How can a small protein grip a surface where greasy side chains sit right beside charged ones? It has to shield the nonpolar groups from water while leaving the charges either solvated or suitably paired. That is the problem posed by this largely helical site on a phage integrase SAM-like domain-containing protein from Parabacteroides.

The target's sequence is: MTQNIFVYMDFQVARKREAGKDSTADLYRVVRNRLYRFWKGASLQWTDITTAMVDDFGGSLRAEGLAVNTVNSYLSSFRALCHTALREGLPGPACDPFAGLHLKREE

The starting minibinder, 78 residues long, is: MSEEEIDRRARRLIKPTLKYLIKKFKDGEEPKSPAEIVEYLLEVLEFAPDSPEVKERAKEIIASRTPEELIKEVLESD

The predicted pose of the binder on its target:
């Protein structure tokens, strides 16, 4: 069964709210909604999450005028969600799509 | 795991998830009908790490009522 990551993100938002982690839930919800507008496709698959995709997403957030710390917070939340998926036995991204994140920030 | 524990976990899986989805699709940019919300709920619950027995019981509970009844029950169970 092909997994839709937007559906998975909604599952995780619900879980964080149930656990009383409202700040994390709000971050995941914002990231989910921003990814949805950015992606423009009916579904997002694990194979779609590449270094280029993450870089482009970060660029779109900066183009909206968001502060660097806010963009970093959203990208860190996206990374955490992907790591959680791997721990729960889901496929997750094939490669580490967030490796370039640290390198770009240092430059 | 007992039938009672399986049922309890299934209901705990349904209620908070559906409450979130109701709010999401009430206030969101793309409203969904009760039937569409329940269809989405079924997709969301497939990601739960719970045992197959718990997830199957959740599907049984969802199927035993109309989407409108399920939503009403969840909204009234505060």
């Amino acid at each position: 069964m092909t997994q839709n990551i937007f559906v998975y993100m909604d599952f995780q938002v619900a879980r964080k709210r149930e656990a009383g982690k409202d700040s994390t839930a709000d971050l995941y919800r914002v990231v989910r909604n921003r990814l949805y507008r950015f992606w423009k496709g009916a579904s997002l698959q694990w194979t779609d999450i590449t270094t280029a995709m993450v870089d482009d997403f970060g660029g779109s957030l900066r183009a909206e005028g968001l502060a660097v710390n806010t963009v970093n917070s959203y990208l860190s939340s996206f990374r955490a969600l992907c790591h959680t998926a791997l721990r729960e036995g889901l496929p997750g991204p094939a490669c580490d799509p967030f490796a370039g994140l640290h390198l770009k920030r240092e430059e | 795991m007992s039938e009672e524990e399986i049922d309890r976990r299934a209901r705990r899986l349904i209620k908070p998830t559906l409450k979130y989805l109701i709010k999401k699709f009430k206030d969101g940019e793309e409203p969904k009908s009760p039937a569409e919300i329940v269809e989405y709920l079924l997709e969301v619950l497939e990601f739960a790490p719970d045992s197959p027995e718990v997830k199957e019981r959740a599907k049984e509970i969802i199927a035993s009522r109309t989407p409108e009844e399920l939503i009403k029950e969840v909204l009234e169970s505060d």

All structures and effects on binding here are computed, so take them as plausible guesses and not as measurements. Each round edits the incumbent, the best design so far, and every edit is made in the binder.

What happens when F47Y adds a hydroxyl to a ring in the binder's second helix? Predicted binding is about the same, and the starting design remains the incumbent. Phenylalanine lies against the target's Q3, V7, Y8, F11 and L90. Tyrosine keeps all but Q3 and hydrogen-bonds to the backbone of target N4. This mostly nonpolar patch seems to accept either ring.

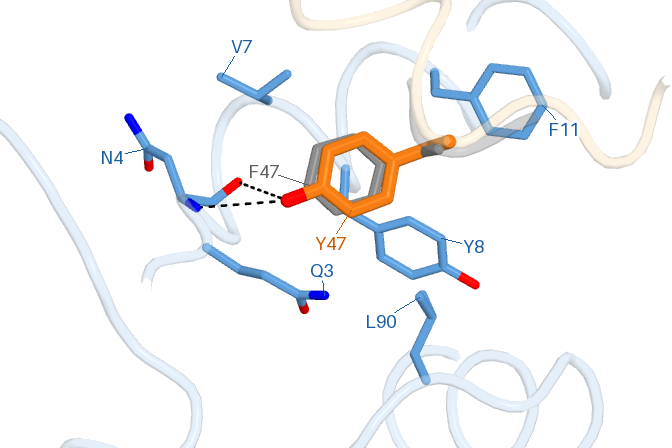
F47Y, with the old side chain in gray, the new one in orange, and target Q3, N4, V7, Y8, F11 and L90 in blue. Each close-up shows one of several predicted models, with close polar atoms joined by dashes; a bond that most other predictions lack is treated as absent in the text.

How does a branched aliphatic side chain fare there, with F47I? The design is predicted to bind much more weakly, so F47 stays. Isoleucine still meets the target's Q3, V7 and Y8 but no longer reaches F11 or L90. Being hydrophobic is apparently not enough without the length and broad face of a ring.

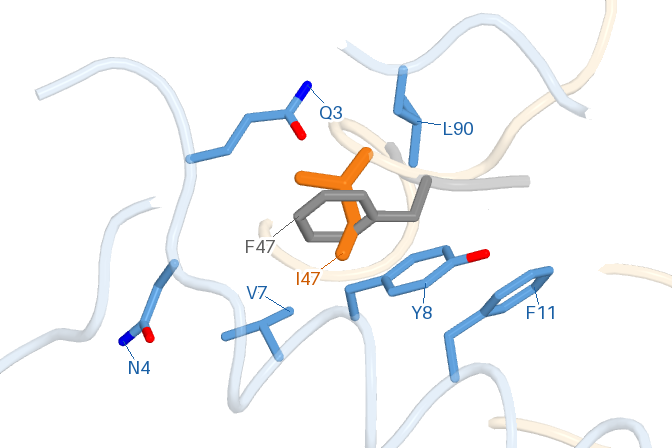
F47I beside target Q3, V7, Y8, F11 and L90.

What does K24Y do in the first helix? The predicted effect is roughly neutral, and the edit is not kept. Lysine forms a salt bridge with target D10 but also sits near the positive charge of target R32. Tyrosine instead rests against the target's R29, R32 and N33, hydrogen-bonding to R32 and N33. The gains and losses may simply cancel.

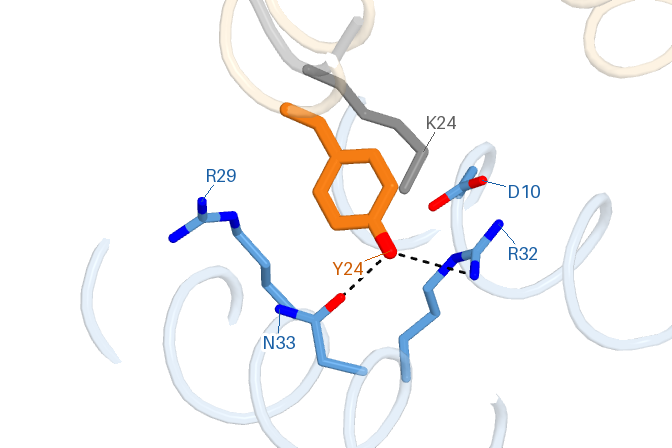
K24Y among target D10, R29, R32 and N33.

What if E30W places a tryptophan in the loop after that helix? Predicted binding is far weaker, and E30 stays. The glutamate only grazes target Y36, and with tryptophan the binder can no longer be placed reliably on the target. The added bulk or the lost charge could be responsible, but there are no trustworthy new contacts to tell us.

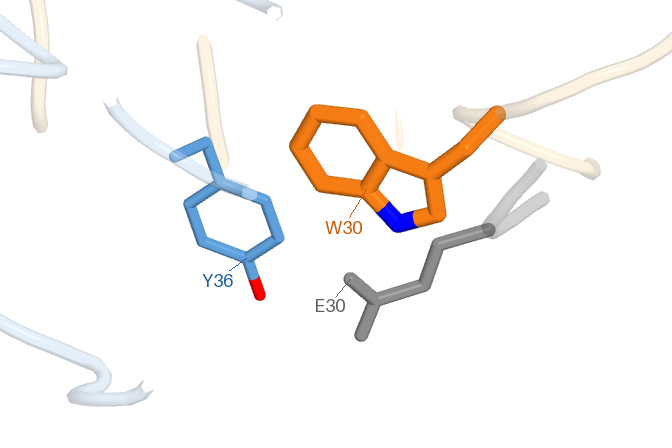
E30W near target Y36.

Back in the first helix, how does Y20R turn out? The predicted effect is strongly negative, leaving the incumbent unchanged. Tyrosine lies across the target's D10, V13 and A14 and hydrogen-bonds to D10, whereas arginine touches A14 and bonds to the D10 backbone. Elsewhere, binder E43 gains contact with target V7, but binder R12 and P16 let go of target E18, and binder A48 leaves target F11. The arginine seems to disturb the fit well beyond its own position.

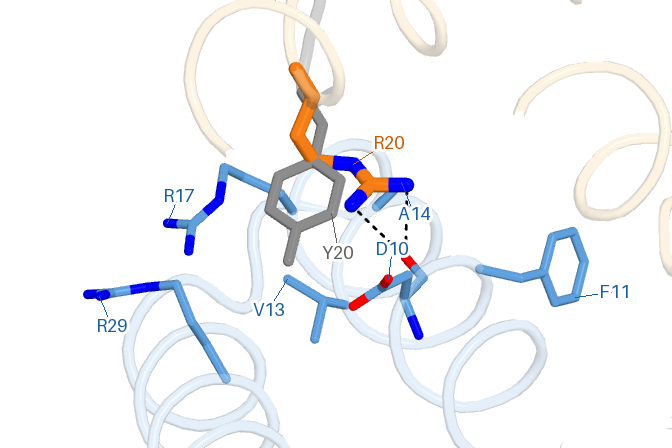
Y20R with target D10, F11, V13, A14, R17 and R29.

One helical turn away, what comes of T17Y? This design is predicted to bind more tightly and becomes the incumbent. Threonine meets only A14 on the target, while tyrosine extends to F11 as well, and binder E43 settles against target V7. Covering more nonpolar surface plausibly outweighs what the binder gives up: its R12 salt bridge to target E18, its Y20 hydrogen bond to target D10 and its A48 contact with target F11.

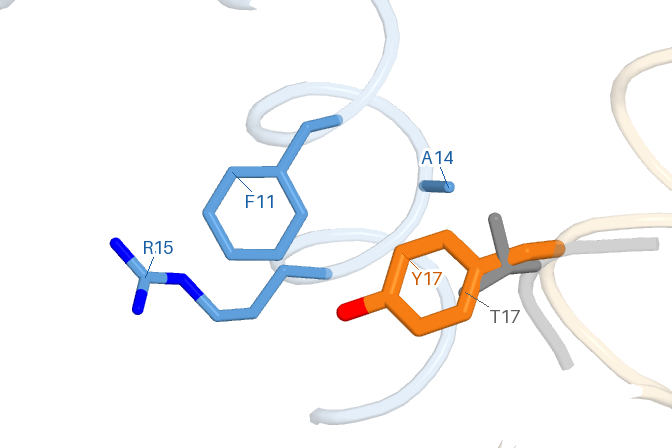
T17Y beside target F11, A14 and R15.

With that tyrosine in place, what does Y17A do? Predicted binding is weaker, so Y17 is retained. Alanine hardly reaches target A14 and misses F11 altogether. The binder's Y20 hydrogen bond and A48 contact both return without making up the difference, which supports the idea that the ring itself is useful.

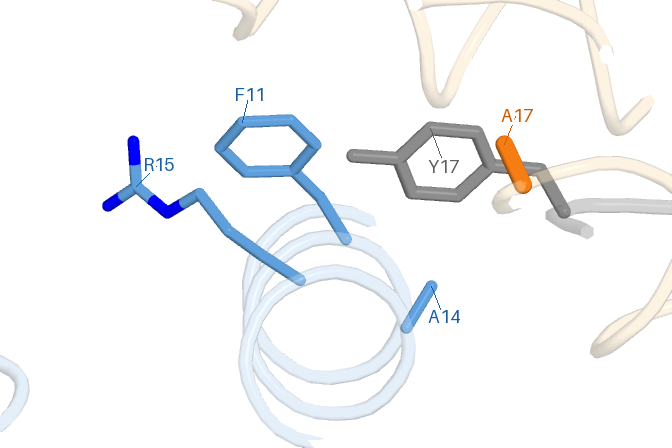
Y17A beside target F11, A14 and R15.

What if one round combines K24E, E30M, E43M and F47I? Together they are predicted to weaken binding greatly, and none is kept. Position 24 trades its salt bridge with target D10 for one with target R29. In the incumbent, binder E30 pairs with target R32; methionine touches R32 and Y36 but cannot form that salt bridge. Binder M43 keeps the contact with target V7, while I47 loses the target's Q3 and L90. F47I is a suspect, given its earlier result alone, but this round cannot apportion blame.

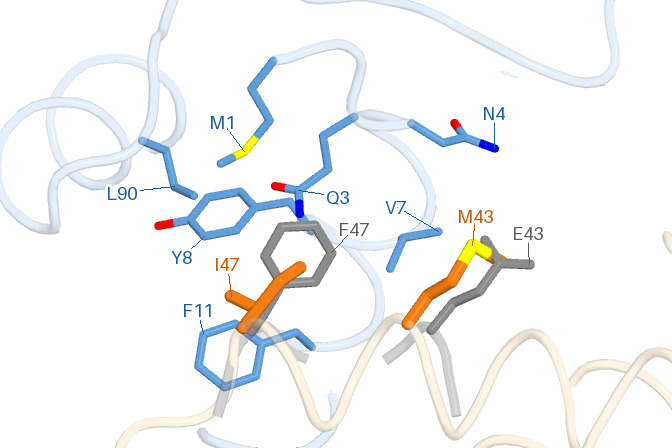
F47I and E43M with target M1, Q3, N4, V7, Y8, F11 and L90.

How does the second helix respond to Y40K? The variant is predicted to bind far more weakly and is discarded. Binder Y40 presses against the target's V7 and D10 and hydrogen-bonds to both D10 and R32. Lysine might look like a natural partner for the aspartate, yet no dependable binding arrangement emerges. It probably cannot replace a ring tipped with a hydroxyl that both donates and accepts hydrogen bonds.

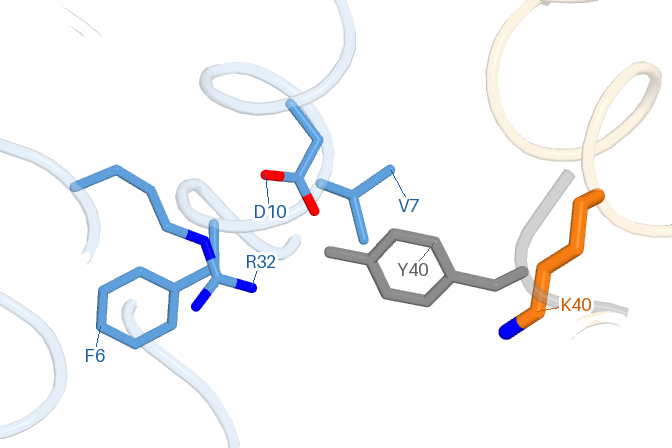
Y40K among target F6, V7, D10 and R32.

What about V44T, a turn further along, which changes polarity while nearly preserving shape? The predicted effect is negative, and valine stays. Valine touches the target's V7 and F11, but threonine holds only F11. Replacing a methyl with a hydroxyl likely puts a water-loving group where the target offers mostly hydrocarbon.

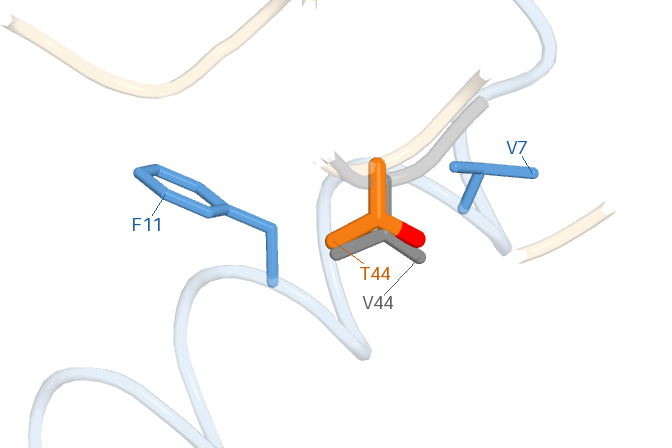
V44T beside target V7 and F11.

Returning to position 40, how does the uncharged, flexible side chain of Y40M perform? Predicted binding is much weaker, so the incumbent stands. As with lysine, the binder's placement becomes uncertain. Methionine could in principle cover target V7, but it cannot reproduce tyrosine's hydrogen bonds to target D10 and R32. Both replacements remove ring and hydroxyl together, so neither reveals which matters more.

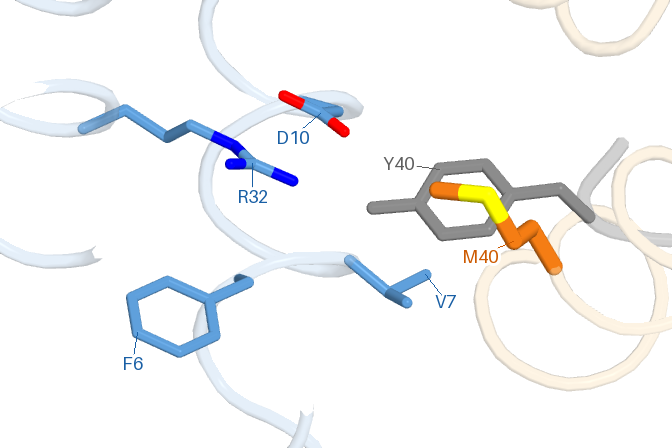
Y40M among target F6, V7, D10 and R32.

What follows from making K24M, E30Y, Y40A and F47K at once? The predicted effect is strongly negative, and the set is dropped. The complex is too uncertain for new contacts to be read. The edits remove the binder's salt-bridge partners for target D10 and R32, strip away the Y40 ring, and put a charge where F47 meets nonpolar surface. Any of these could contribute.

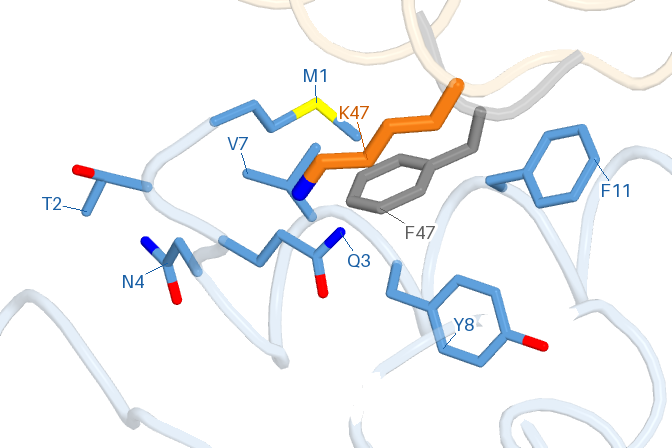
F47K, with the variant laid onto the earlier design's pose, near target M1, T2, Q3, N4, V7, Y8 and F11.

How does Y20R behave now that the binder carries Y17? It is again predicted to bind much more weakly and is rejected. Arginine keeps tyrosine's contact with target A14, loses D10 and V13, and lies against the target's own R17. Repulsion between the positive charges is a plausible cost here, although that pairing is not seen in the earlier round and may be only part of the explanation.

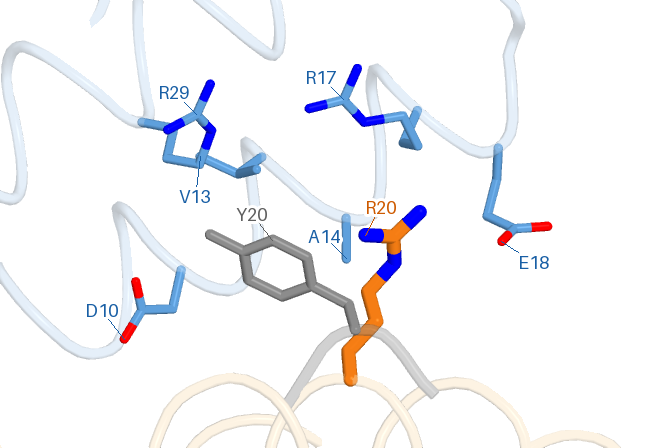
Y20R with target D10, V13, A14, R17, E18 and R29.

Around the edges of the interface, what do P16A, L21V, E46M and A48M do together? Predicted binding is far weaker, and none is carried forward. In the binder's first helix, P16 rests on target E18 and L21 brushes target D10. E46 in the second helix and A48 in the next loop only skim the target's M1 and F11, respectively. The variant has no reliable docked position, and these mostly light contacts do not explain so large a loss.

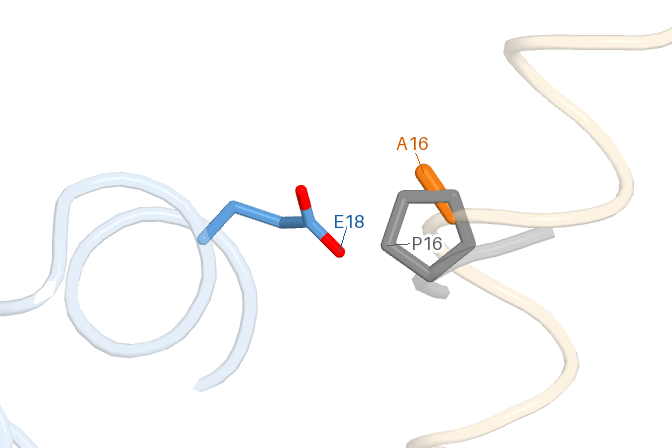
P16A near target E18.

What does a larger ring at position 17 bring, with Y17W? The design is predicted to bind much more weakly, so tyrosine remains. Tryptophan touches the same target residues, F11 and A14, which leaves the result unexplained by contacts alone. Its wider ring system may fit less comfortably between the helices.

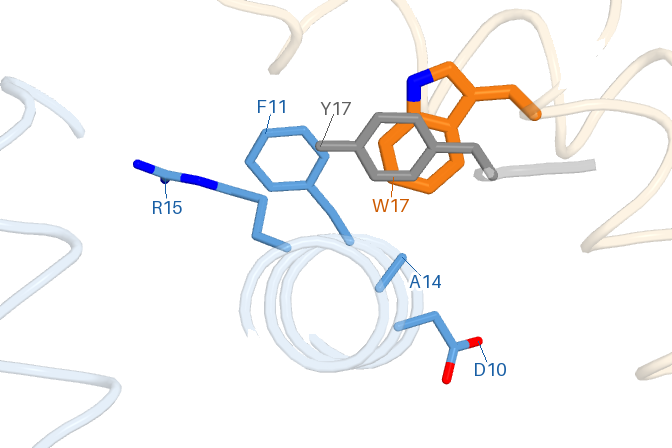
Y17W beside target D10, F11, A14 and R15.

And if Y20A trims position 20 to a methyl group? Predicted binding is essentially unchanged, and the incumbent keeps its place. Tyrosine's contacts with the target's D10, V13 and A14 shrink to a faint touch on A14. This casts Y20R in a new light: since the ring can go at little cost, the harm there probably comes from introducing arginine.

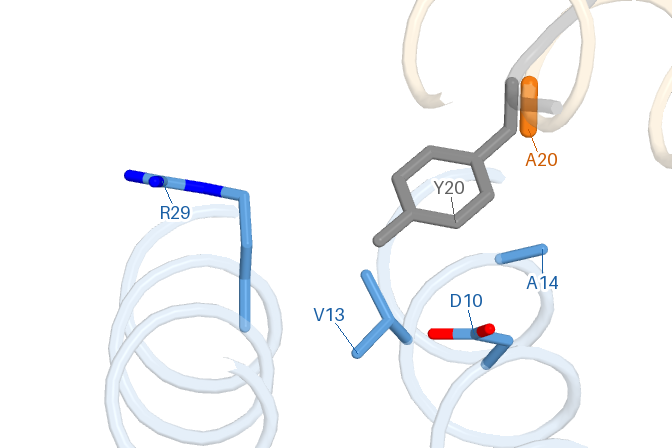
Y20A with target D10, V13, A14 and R29.

What happens when K24Q swaps a charge for a neutral amide? Predicted binding is stronger, making this the new incumbent. Glutamine gives up the salt bridge to target D10 but removes the like charge near target R32, keeps a hydrogen bond to target N33 and adds one to target R29. Meanwhile, binder Y20 regains its hydrogen bond to D10, and binder L21 closes against that same aspartate. K24Y also removes the charge, without benefit in the starting design, so the amide's particular fit may matter too.

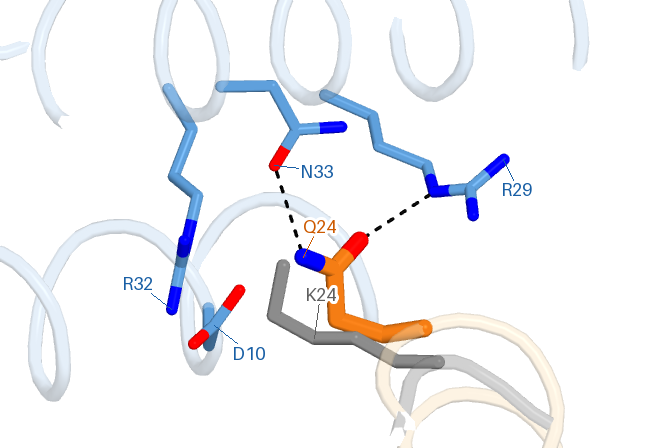
K24Q among target D10, R29, R32 and N33.

How do E43L, P49K, I71F and E76A fare as a group? The predicted effect is positive, and all four pass into the incumbent. In the second helix, leucine keeps glutamate's contact with target V7 and adds target T2. Loop position 49 shifts from glancing contact with target F11 to glancing contact with target E88, while positions 71 and 76, in the fourth helix, make no lasting contact before or after. A nonpolar leucine beside V7 is an appealing explanation, but no variant tests it alone.

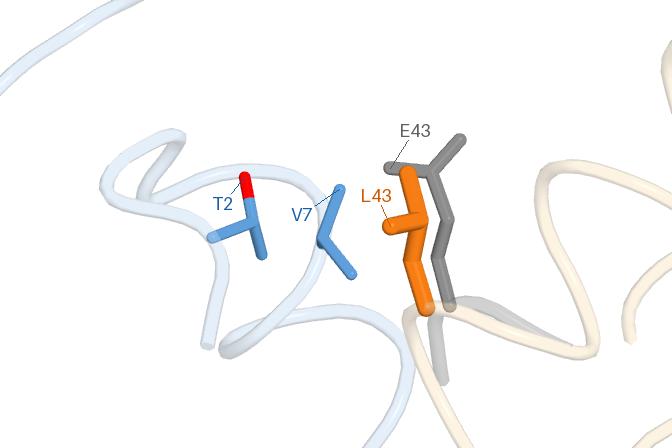
E43L beside target T2 and V7.

With L43 now nearby, what does F47V do? The variant is predicted to bind far more weakly, and F47 is kept. Phenylalanine here spans the target's M1, T2, V7, Y8, F11 and L90, whereas valine reaches only Y8 and F11, and binder V44 slips off target V7. Binder A48 gains contact with target F11 and binder K49 bonds to the backbone of target E88, but these do not compensate. As with isoleucine, a short branched side chain seems unable to cover the patch.

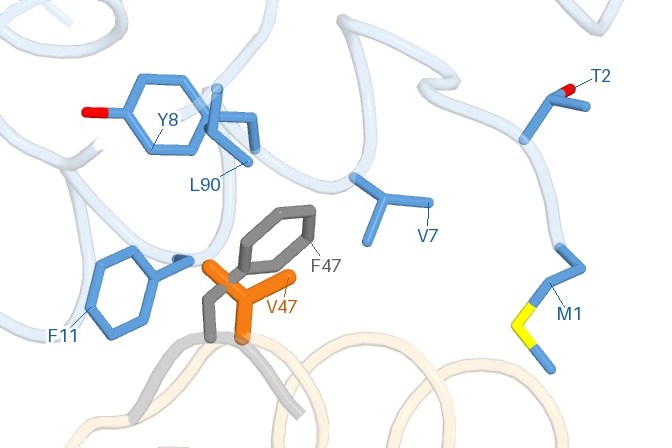
F47V with target M1, T2, V7, Y8, F11 and L90.

The best design overall carries T17Y, K24Q, E43L, P49K, I71F and E76A, and it is predicted to bind much more tightly than the start, with a confidently modelled interface.

Its sequence is: MSEEEIDRRARRLIKPYLKYLIKQFKDGEEPKSPAEIVEYLLLVLEFAKDSPEVKERAKEIIASRTPEELFKEVLASD

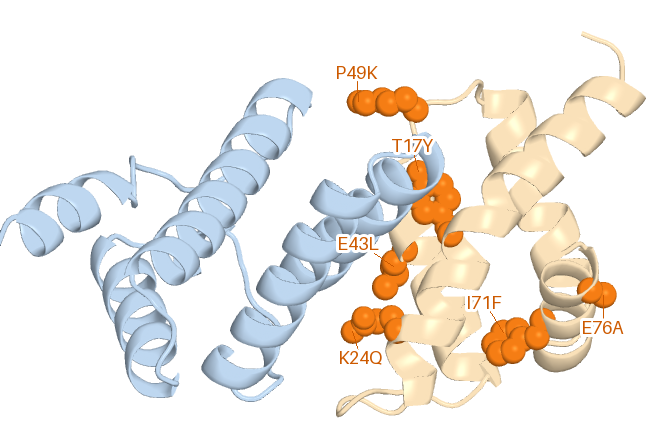
The whole final complex, with the target in pale blue, the binder in pale orange, and side chains that differ from the start as orange spheres.

So what does this target want from a binder? The predictions favor broad nonpolar cover over the target's V7, Y8, F11 and L90, supplied by phenylalanine or tyrosine at binder position 47 and supported by valine at 44. They favor tyrosine at 17, against target F11 and A14, and tyrosine at 40, where it joins contact with target V7 to hydrogen bonds with target D10 and R32. Leucine at 43 suits this pattern, though its own contribution is untested. On the polar side, they favor glutamine at 24, facing target R29 and N33, and keeping glutamate at 30, paired with target R32.

The same predictions argue against short branched side chains at binder position 47, threonine at 44, lysine or methionine at 40, alanine or tryptophan at 17, and tryptophan at 30. Position 20 tolerates alanine as well as tyrosine, but arginine there is best avoided.